Student: The target is a HutD/Ves family protein from an unclassified Mameliella, with the sequence MNHACRFIGPEDWTDMAWRNGGGTTSDICAEMRDGTLFWRLSTAIVDRDGPYSVFPGLTRISTVIEGRGTRIAKAGTDDWHEIAPLVPTSIDGTRPIEGRLVNGPVRYLNLFFDPVRLAGRVSVIRLNGSVRSENAPSAIFCVVGRCAIATSPRFSINAKTLAMDIPARTLLTGAATLLSVVLHPT

The starting design, an 87-residue minibinder, is MKITEIKAEAEVLEDDKDELILKVIVKTDVDGVLFSSKGNRTVLKKDYPGLSQEELVELVLETSKKKFRERIERVLRIIPNWPNQGP

Structure prediction before any mutation:
């Protein structure tokens, strides 16, 4: 049934420059179900302080994968919170958010999903050797380095490549920083 | 909101007996937002017997436009505050 995972690298992204000039979003992969968004992975380069996009009805988990981090606050408040590099952070995507760069541009990896239909999590794997993937099917995004994925046939991914539909407990081997994404029905 | 014109260009990177490798760039503008995609596409000539290089390039460009349109249409359905202005 499942023969191999799918790969999505930067050559397969759809890039969208923000109208305000503050950055670029690249759409990596998404699924629509029953006419509405089920889940979406995107990556974004943020070059300037500014507003974040609002996604009513969705949970958002954002991870800074390049750069030195950001601070965010609900618009109109002084409740600033730090988003440190490689710390997956849930952000209320239904409300206006302002963002500030800590020190220079950042790149986010963003997961959006419909929390009525899905539960989701993002974890960081600092791979040096071998480890088994999650106890559930997952996707693996390579931040830096290289990772061999022991599917049949075997594959390797490098920086900015997403491998999807990785079976539970698949052996991952290499030297890399990875994000593991798990989505499952509620 | 509809995508009515997509510009596509290809550059031949390699053309041998078995493969044609093209660098493909597709672009469009929707309400002042530039969408783009750039990537290499490999054509296995055994899959298209009898087609010339020009015919293969045309096939790749049309296929690339079609895929790009589908991806943009998906993006436009999922961004509720179009045009997008943040991560």
């Amino acid at each position: 049934m499942n023969h191999a995972c799918r790969f999505i690298g930067p050559e397969d992204w759809t890039d969208m420059a923000w109208r305000n000039g503050g950055g670029t979003t690249s759409d990596i992969c998404a699924e629509m179900r029953d006419g509405t968004l089920f889940w979406r992975l995107s990556t974004a380069i943020v070059d300037r302080d500014g507003p974040y996009s609002v996604f009513p009805g969705l949970t958002r988990i954002s991870t800074v994968i390049e750069g030195r981090g950001t601070r965010i606050a609900k618009a109109g408040t002084d409740d600033w919170h730090e988003i440190a590099p490689l710390v997956p952070t849930s952000i209320d995507g239904t409300r206006p958010i302002e963002g500030r760069l800590v020190n220079g541009p950042v790149r986010y990896l963003n997961l959006f999903f419909d929390p009525v239909r899905l539960a989701g999590r993002v974890s960081v794997i600092r791979l040096n050797g071998s480890v088994r993937s999650e106890n559930a099917p997952s996707a693996i995004f390579c931040v830096v380095g290289r990772c061999a994925i022991a599917t049949s046939p075997r594959f390797s991914i490098n920086a900015k490549t997403l491998a999807m539909d990785i079976p539970a407990r698949t052996l991952l081997t290499g030297a890399a920083t990875l994000l593991s994404v798990v989505l499952h029905p509620t | 909101m509809k995508i009515t014109e997509i510009k596509a260009e290809a550059e031949v990177l390699e053309d041998d007996k078995d493969e044609l490798i093209l660098k493909v760039i597709v672009k469009t503008d929707v309400d002042g937002v530039l969408f783009s995609s750039k990537g290499n596409r490999t054509v296995l000539k055994k899959d298209y017997p009898g087609l010339s290089q020009e015919e293969l390039v045309e096939l790749v460009l049309e296929t690339s436009k079609k895929k790009f349109r589908e991806r943009i249409e998906r993006v436009l359905r999922i961004i509720p505050n179009w045009p997008n202005q943040g991560p």

Where do they meet?

Tutor: The binder's third strand pairs with the target strand at D15 and A17, while its helix lies over target T14, M16 and D27. Its tail reaches a pocket lined by target W18, V46, Y52 and Y108. All structures and binding effects here are computational predictions, with no experimental measurements behind them.

Student: The first round is L34P. Binder L34 makes a backbone hydrogen bond with target A17. What happens?

Tutor: Predicted affinity is essentially unchanged. Proline keeps the bond and also rests against A17. Since proline has no backbone NH, the bond presumably uses its carbonyl. The starting design remains the best design so far, the basis for each round until something beats it.

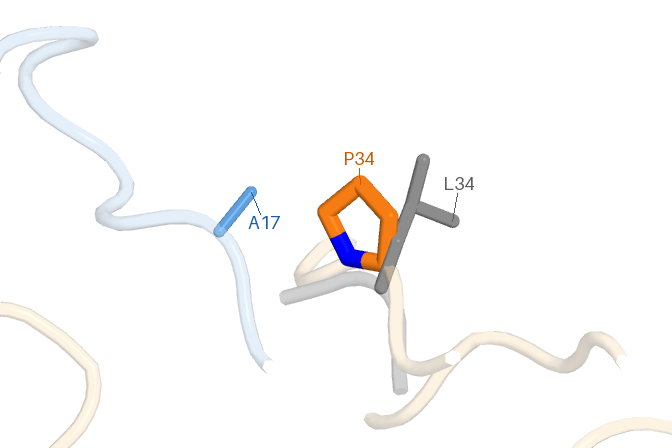
L34P beside target A17, with the old side chain gray, the new one orange and target residues blue, as in all the close-ups. Each close-up shows one of several predicted models, with close polar atoms joined by dashes; only those that persist from model to model count as bonds in the text.

Student: What about F68Q, where the helix's phenylalanine lies against target T14?

Tutor: Predicted binding is far weaker, and no reliable bound arrangement emerges. A polar amide probably cannot supply the ring's hydrophobic packing, whether against T14 or within the binder.

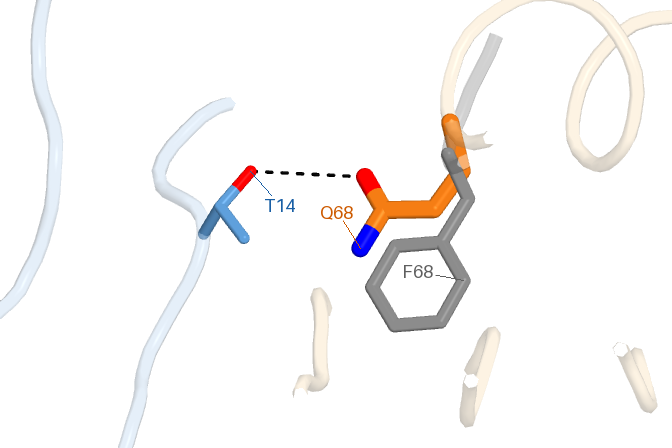
F68Q with target T14.

Student: And S36T, at a strand position whose backbone pairs with target D15?

Tutor: Predicted affinity holds steady, so it is not kept. The pairing survives, as suits a strand-friendly residue like threonine, and binder R41 gains a hydrogen bond to target E11's backbone.

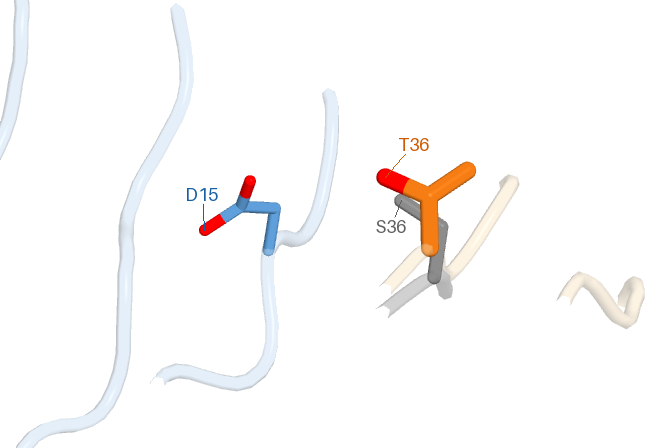
S36T with target D15.

Student: Next come I79Q and Q85R. I79 touches target M16, while Q85 touches and hydrogen-bonds to target N20.

Tutor: Predicted affinity falls. Q79 meets target F55 instead, R85 meets target P51, and binder V33 loses M16. Reduced hydrophobic cover on M16 may matter, but so may the lost N20 bond.

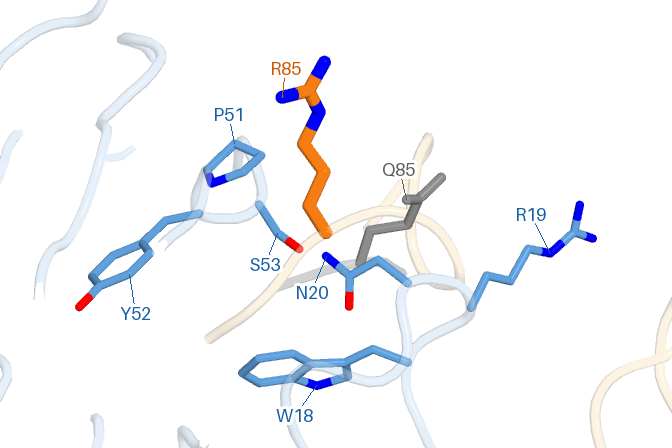
Q85R with target W18, R19, N20, P51, Y52 and S53.

Student: How about S36D with P87Y? S36 pairs with target D15; P87 sits in the pocket, its backbone bonded to target S53 and R60.

Tutor: This design is predicted to bind far more weakly, with no dependable placement. Aspartate could repel D15, and tyrosine could overfill the pocket; either might be responsible.

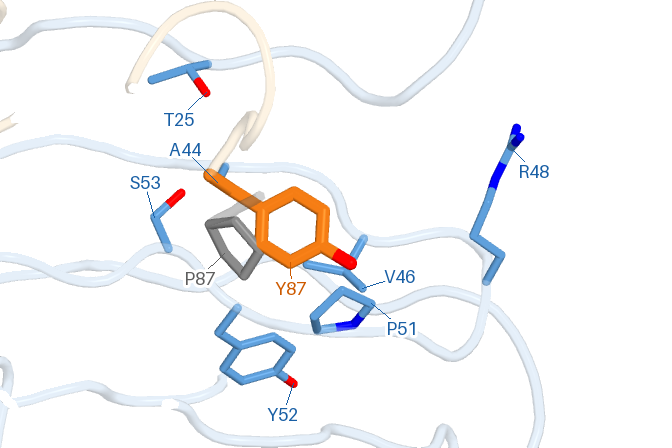
P87Y with target T25, A44, V46, R48, P51, Y52 and S53.

Student: What does F68V do to the phenylalanine position over target T14?

Tutor: Predicted affinity decreases, though less than with glutamine, and the binding mode is uncertain. Valine is hydrophobic but perhaps too small, and it favors helices poorly.

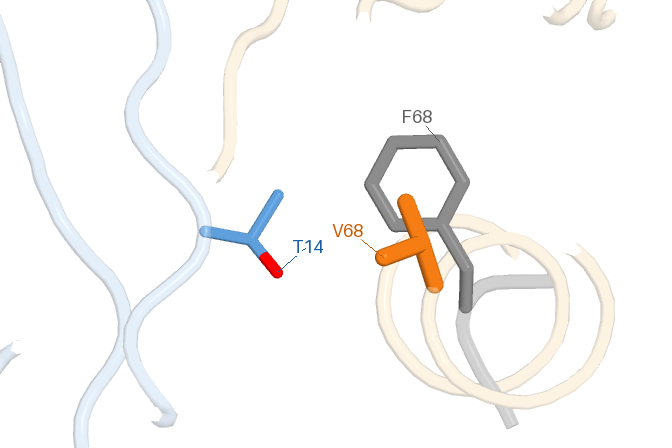
F68V with target T14.

Student: Then N40V with P87V? Binder N40 has no consistent target contact, while P87 occupies the pocket.

Tutor: The pair is greatly inferior by the score and yields no trustworthy complex. Branched valine may fit the pocket badly, although N40V could also disturb the binder itself.

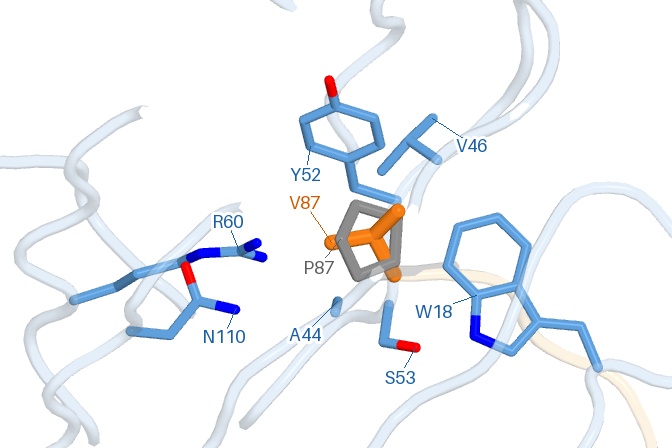
P87V with target W18, A44, V46, Y52, S53, R60 and N110.

Student: Now R41Q and I79V. R41 only grazes target D12, and I79 leans on target M16.

Tutor: Predicted binding is weaker. Q41 makes no lasting contact, V79 shifts to target F55, and binder R74 loses its salt bridge to target D27. Both replacements at 79 give up M16, which hints that isoleucine fits better, but neither occurs alone.

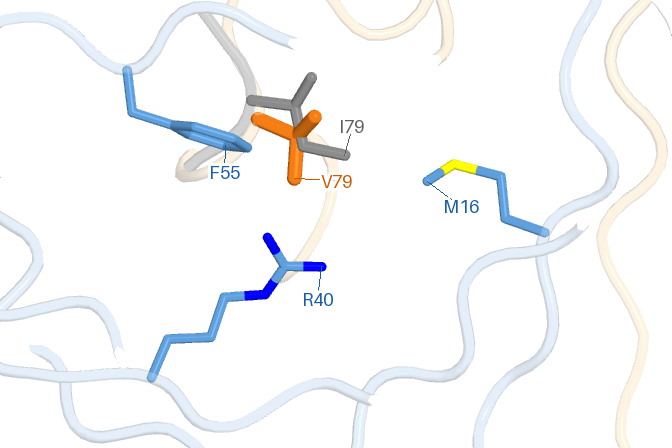
I79V with target M16, R40 and F55.

Student: What of R41K with P87A, again changing the residue near target D12 and the one in the pocket?

Tutor: Predicted affinity stays about level, so neither is adopted here. K41 has no regular partner. A87 keeps target W18, Y52, Y108 and R60, but loses V46 and the S53 bond. Binder P83 gains a backbone bond to target R19, so gains and losses may balance.

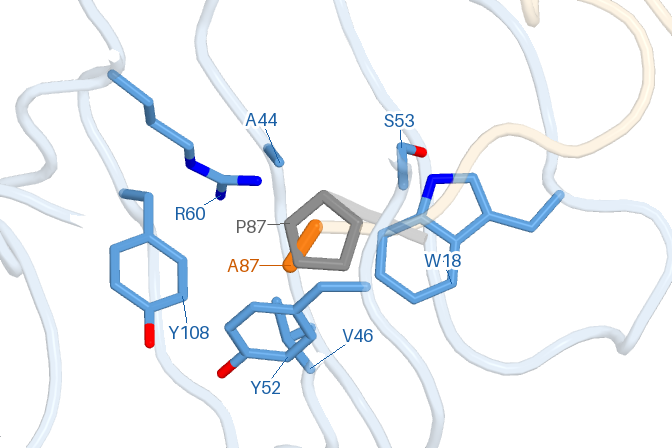
P87A with target W18, A44, V46, Y52, S53, R60 and Y108.

Student: And F35M with F68Y? These phenylalanines touch target M16 and T14, respectively.

Tutor: Predicted affinity drops, and the binder's placement is unresolved. Methionine gives up a rigid ring, while tyrosine adds a hydroxyl that may be awkward to bury. Their effects cannot be separated.

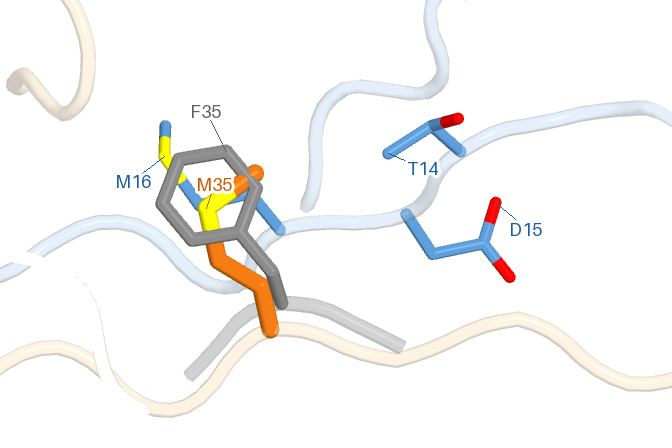
F35M with target T14, D15 and M16.

Student: Next is L34P with R77K. L34 pairs with target A17, and R77 just brushes target M32.

Tutor: It ties by the score and is set aside. P34 keeps the pairing and touches A17, and K77 stays marginal. Binder V33 and W82 lose target M16, and the R74 salt bridge disappears; the contacts do not explain why this costs so little.

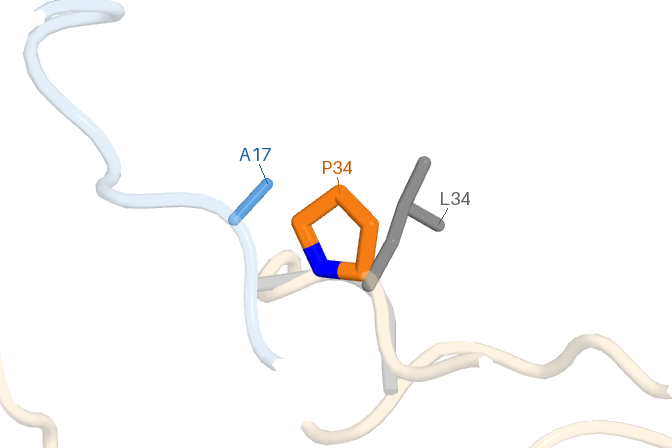
L34P with target A17.

Student: What about P83K and G86L? P83 rests on target R19, and G86's backbone bonds to target S53.

Tutor: Predicted binding is stronger, making this the best design so far. K83 forms a backbone hydrogen bond with R19. L86 retains the S53 bond and nestles against target P51, Y52 and S53. Binder S37 and R41 gain bonds to target E11's backbone, while I78 and W82 lose some packing. Leucine plausibly covers surface that glycine leaves bare, though the pair shares the credit.

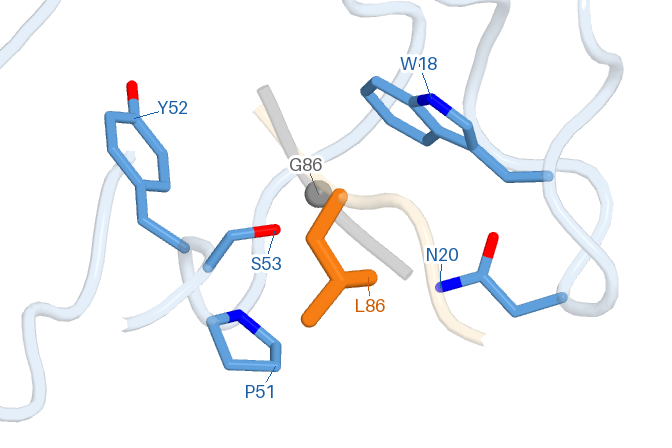
G86L with target W18, N20, P51, Y52 and S53.

Student: On that background, how does P87A fare? Proline now touches target W18, V46 and Y52, and bonds to S53 and R60.

Tutor: Predicted affinity rises, and alanine joins the best design so far. It loses V46 but keeps the rest. Binder L86 gains target W18, P80 gains F55, and Q85 bonds to S53. A small, less constrained last residue may let the tail settle. Its earlier tie, alongside R41K and without K83 or L86, suggests that context matters.

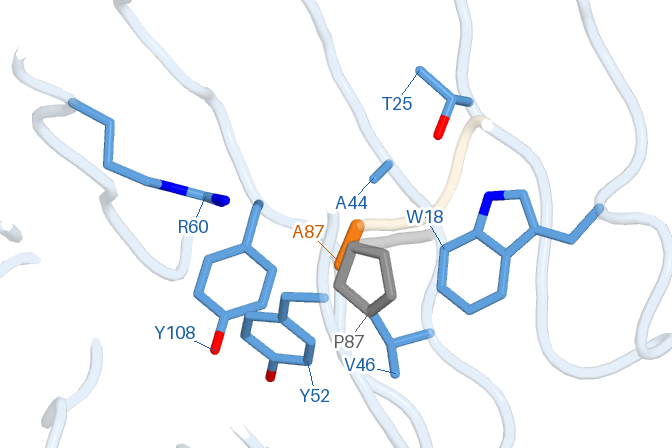
P87A with target W18, T25, A44, V46, Y52, R60 and Y108.

Student: Then L34F with N81R? L34 pairs with target A17, and N81 hardly reaches target V54.

Tutor: Predicted affinity falls sharply, and the binder shifts position. F34 keeps the pairing and touches A17, while R81 finds no stable partner. Salt bridges form with target R19 and D12, but binder D31, F35 and R74 lose their contacts with R19, T14 and A30, respectively. Either larger side chain might force a poorer fit.

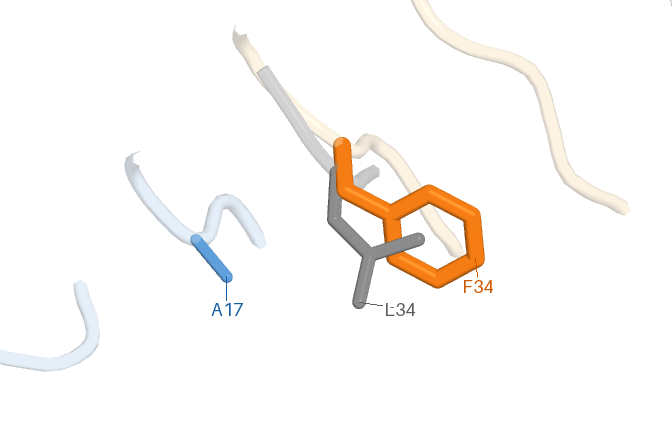
L34F with target A17.

Student: What about K38N and R41I? K38 skims target P10 and E11, and R41 now has no persistent contact.

Tutor: Predicted binding is much the same, so neither is retained. Both positions stay peripheral, which probably explains the tolerance, although binder Q85 loses its bond to target S53.

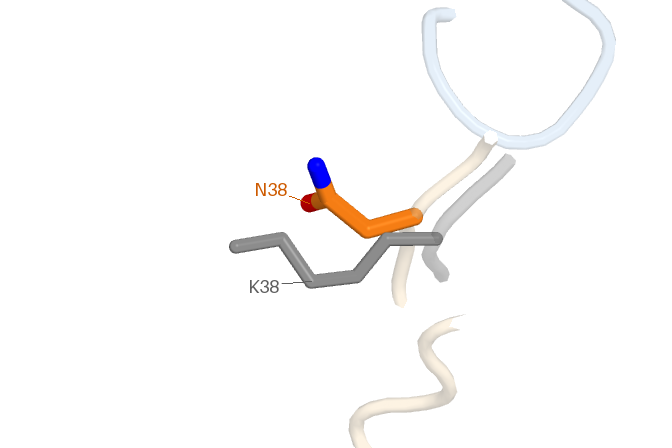
K38N, with no target residue close enough to be drawn.

Student: And Q85H? This glutamine touches target T25 and hydrogen-bonds to target R40 and S53.

Tutor: The variant is predicted to bind more weakly. Histidine touches target M16, T25 and F55 and bonds to T25 and R40, but loses S53. Binder V33 also loses M16, and P80 loses F55. Since the previous round tolerates losing the S53 bond, the ring displacing its neighbors seems a likelier cause.

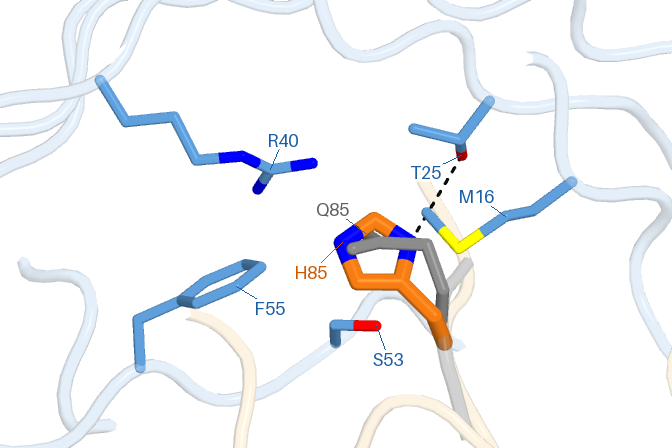
Q85H with target M16, T25, R40, S53 and F55.

Student: Which design is best overall?

Tutor: The one carrying P83K, G86L and P87A. Its predicted binding is far stronger than the starting design's, and its interface is modelled with confidence. Its sequence is MKITEIKAEAEVLEDDKDELILKVIVKTDVDGVLFSSKGNRTVLKKDYPGLSQEELVELVLETSKKKFRERIERVLRIIPNWKNQLA

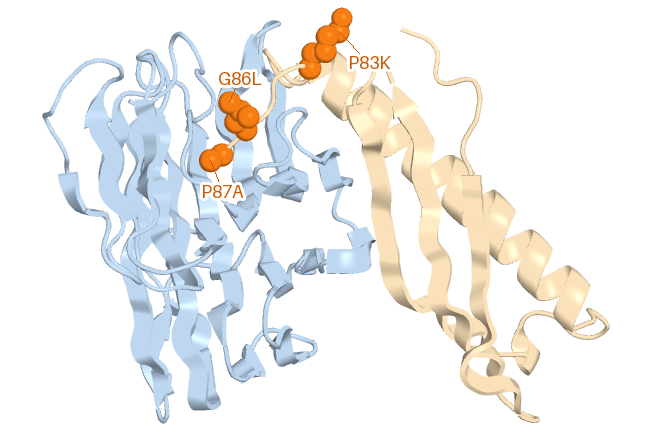
The whole final complex, with the target pale blue, the binder pale orange and side chains that differ from the start as orange spheres.

Student: So what does this target want from a binder?

Tutor: The predictions favor backbone pairing from binder positions 34 and 36 to target A17 and D15, with hydrophobic V33, F35 and V75 covering target M16 and T14. They favor keeping phenylalanine at 68 and, less certainly, isoleucine at 79.

In the tail, they favor K83 at target R19 together with leucine at 86 against target W18, P51 and Y52. Position 85 suits a flexible polar glutamine near target R40 and S53, and 87 a small alanine whose backbone bonds to S53 and R60. Binder positions 38, 41 and 77 appear tolerant.

Avoid glutamine or valine at 68 and histidine at 85. Bulky or branched residues at 87, aspartate at 36 and the L34F–N81R combination also look risky, though that evidence comes only from paired replacements.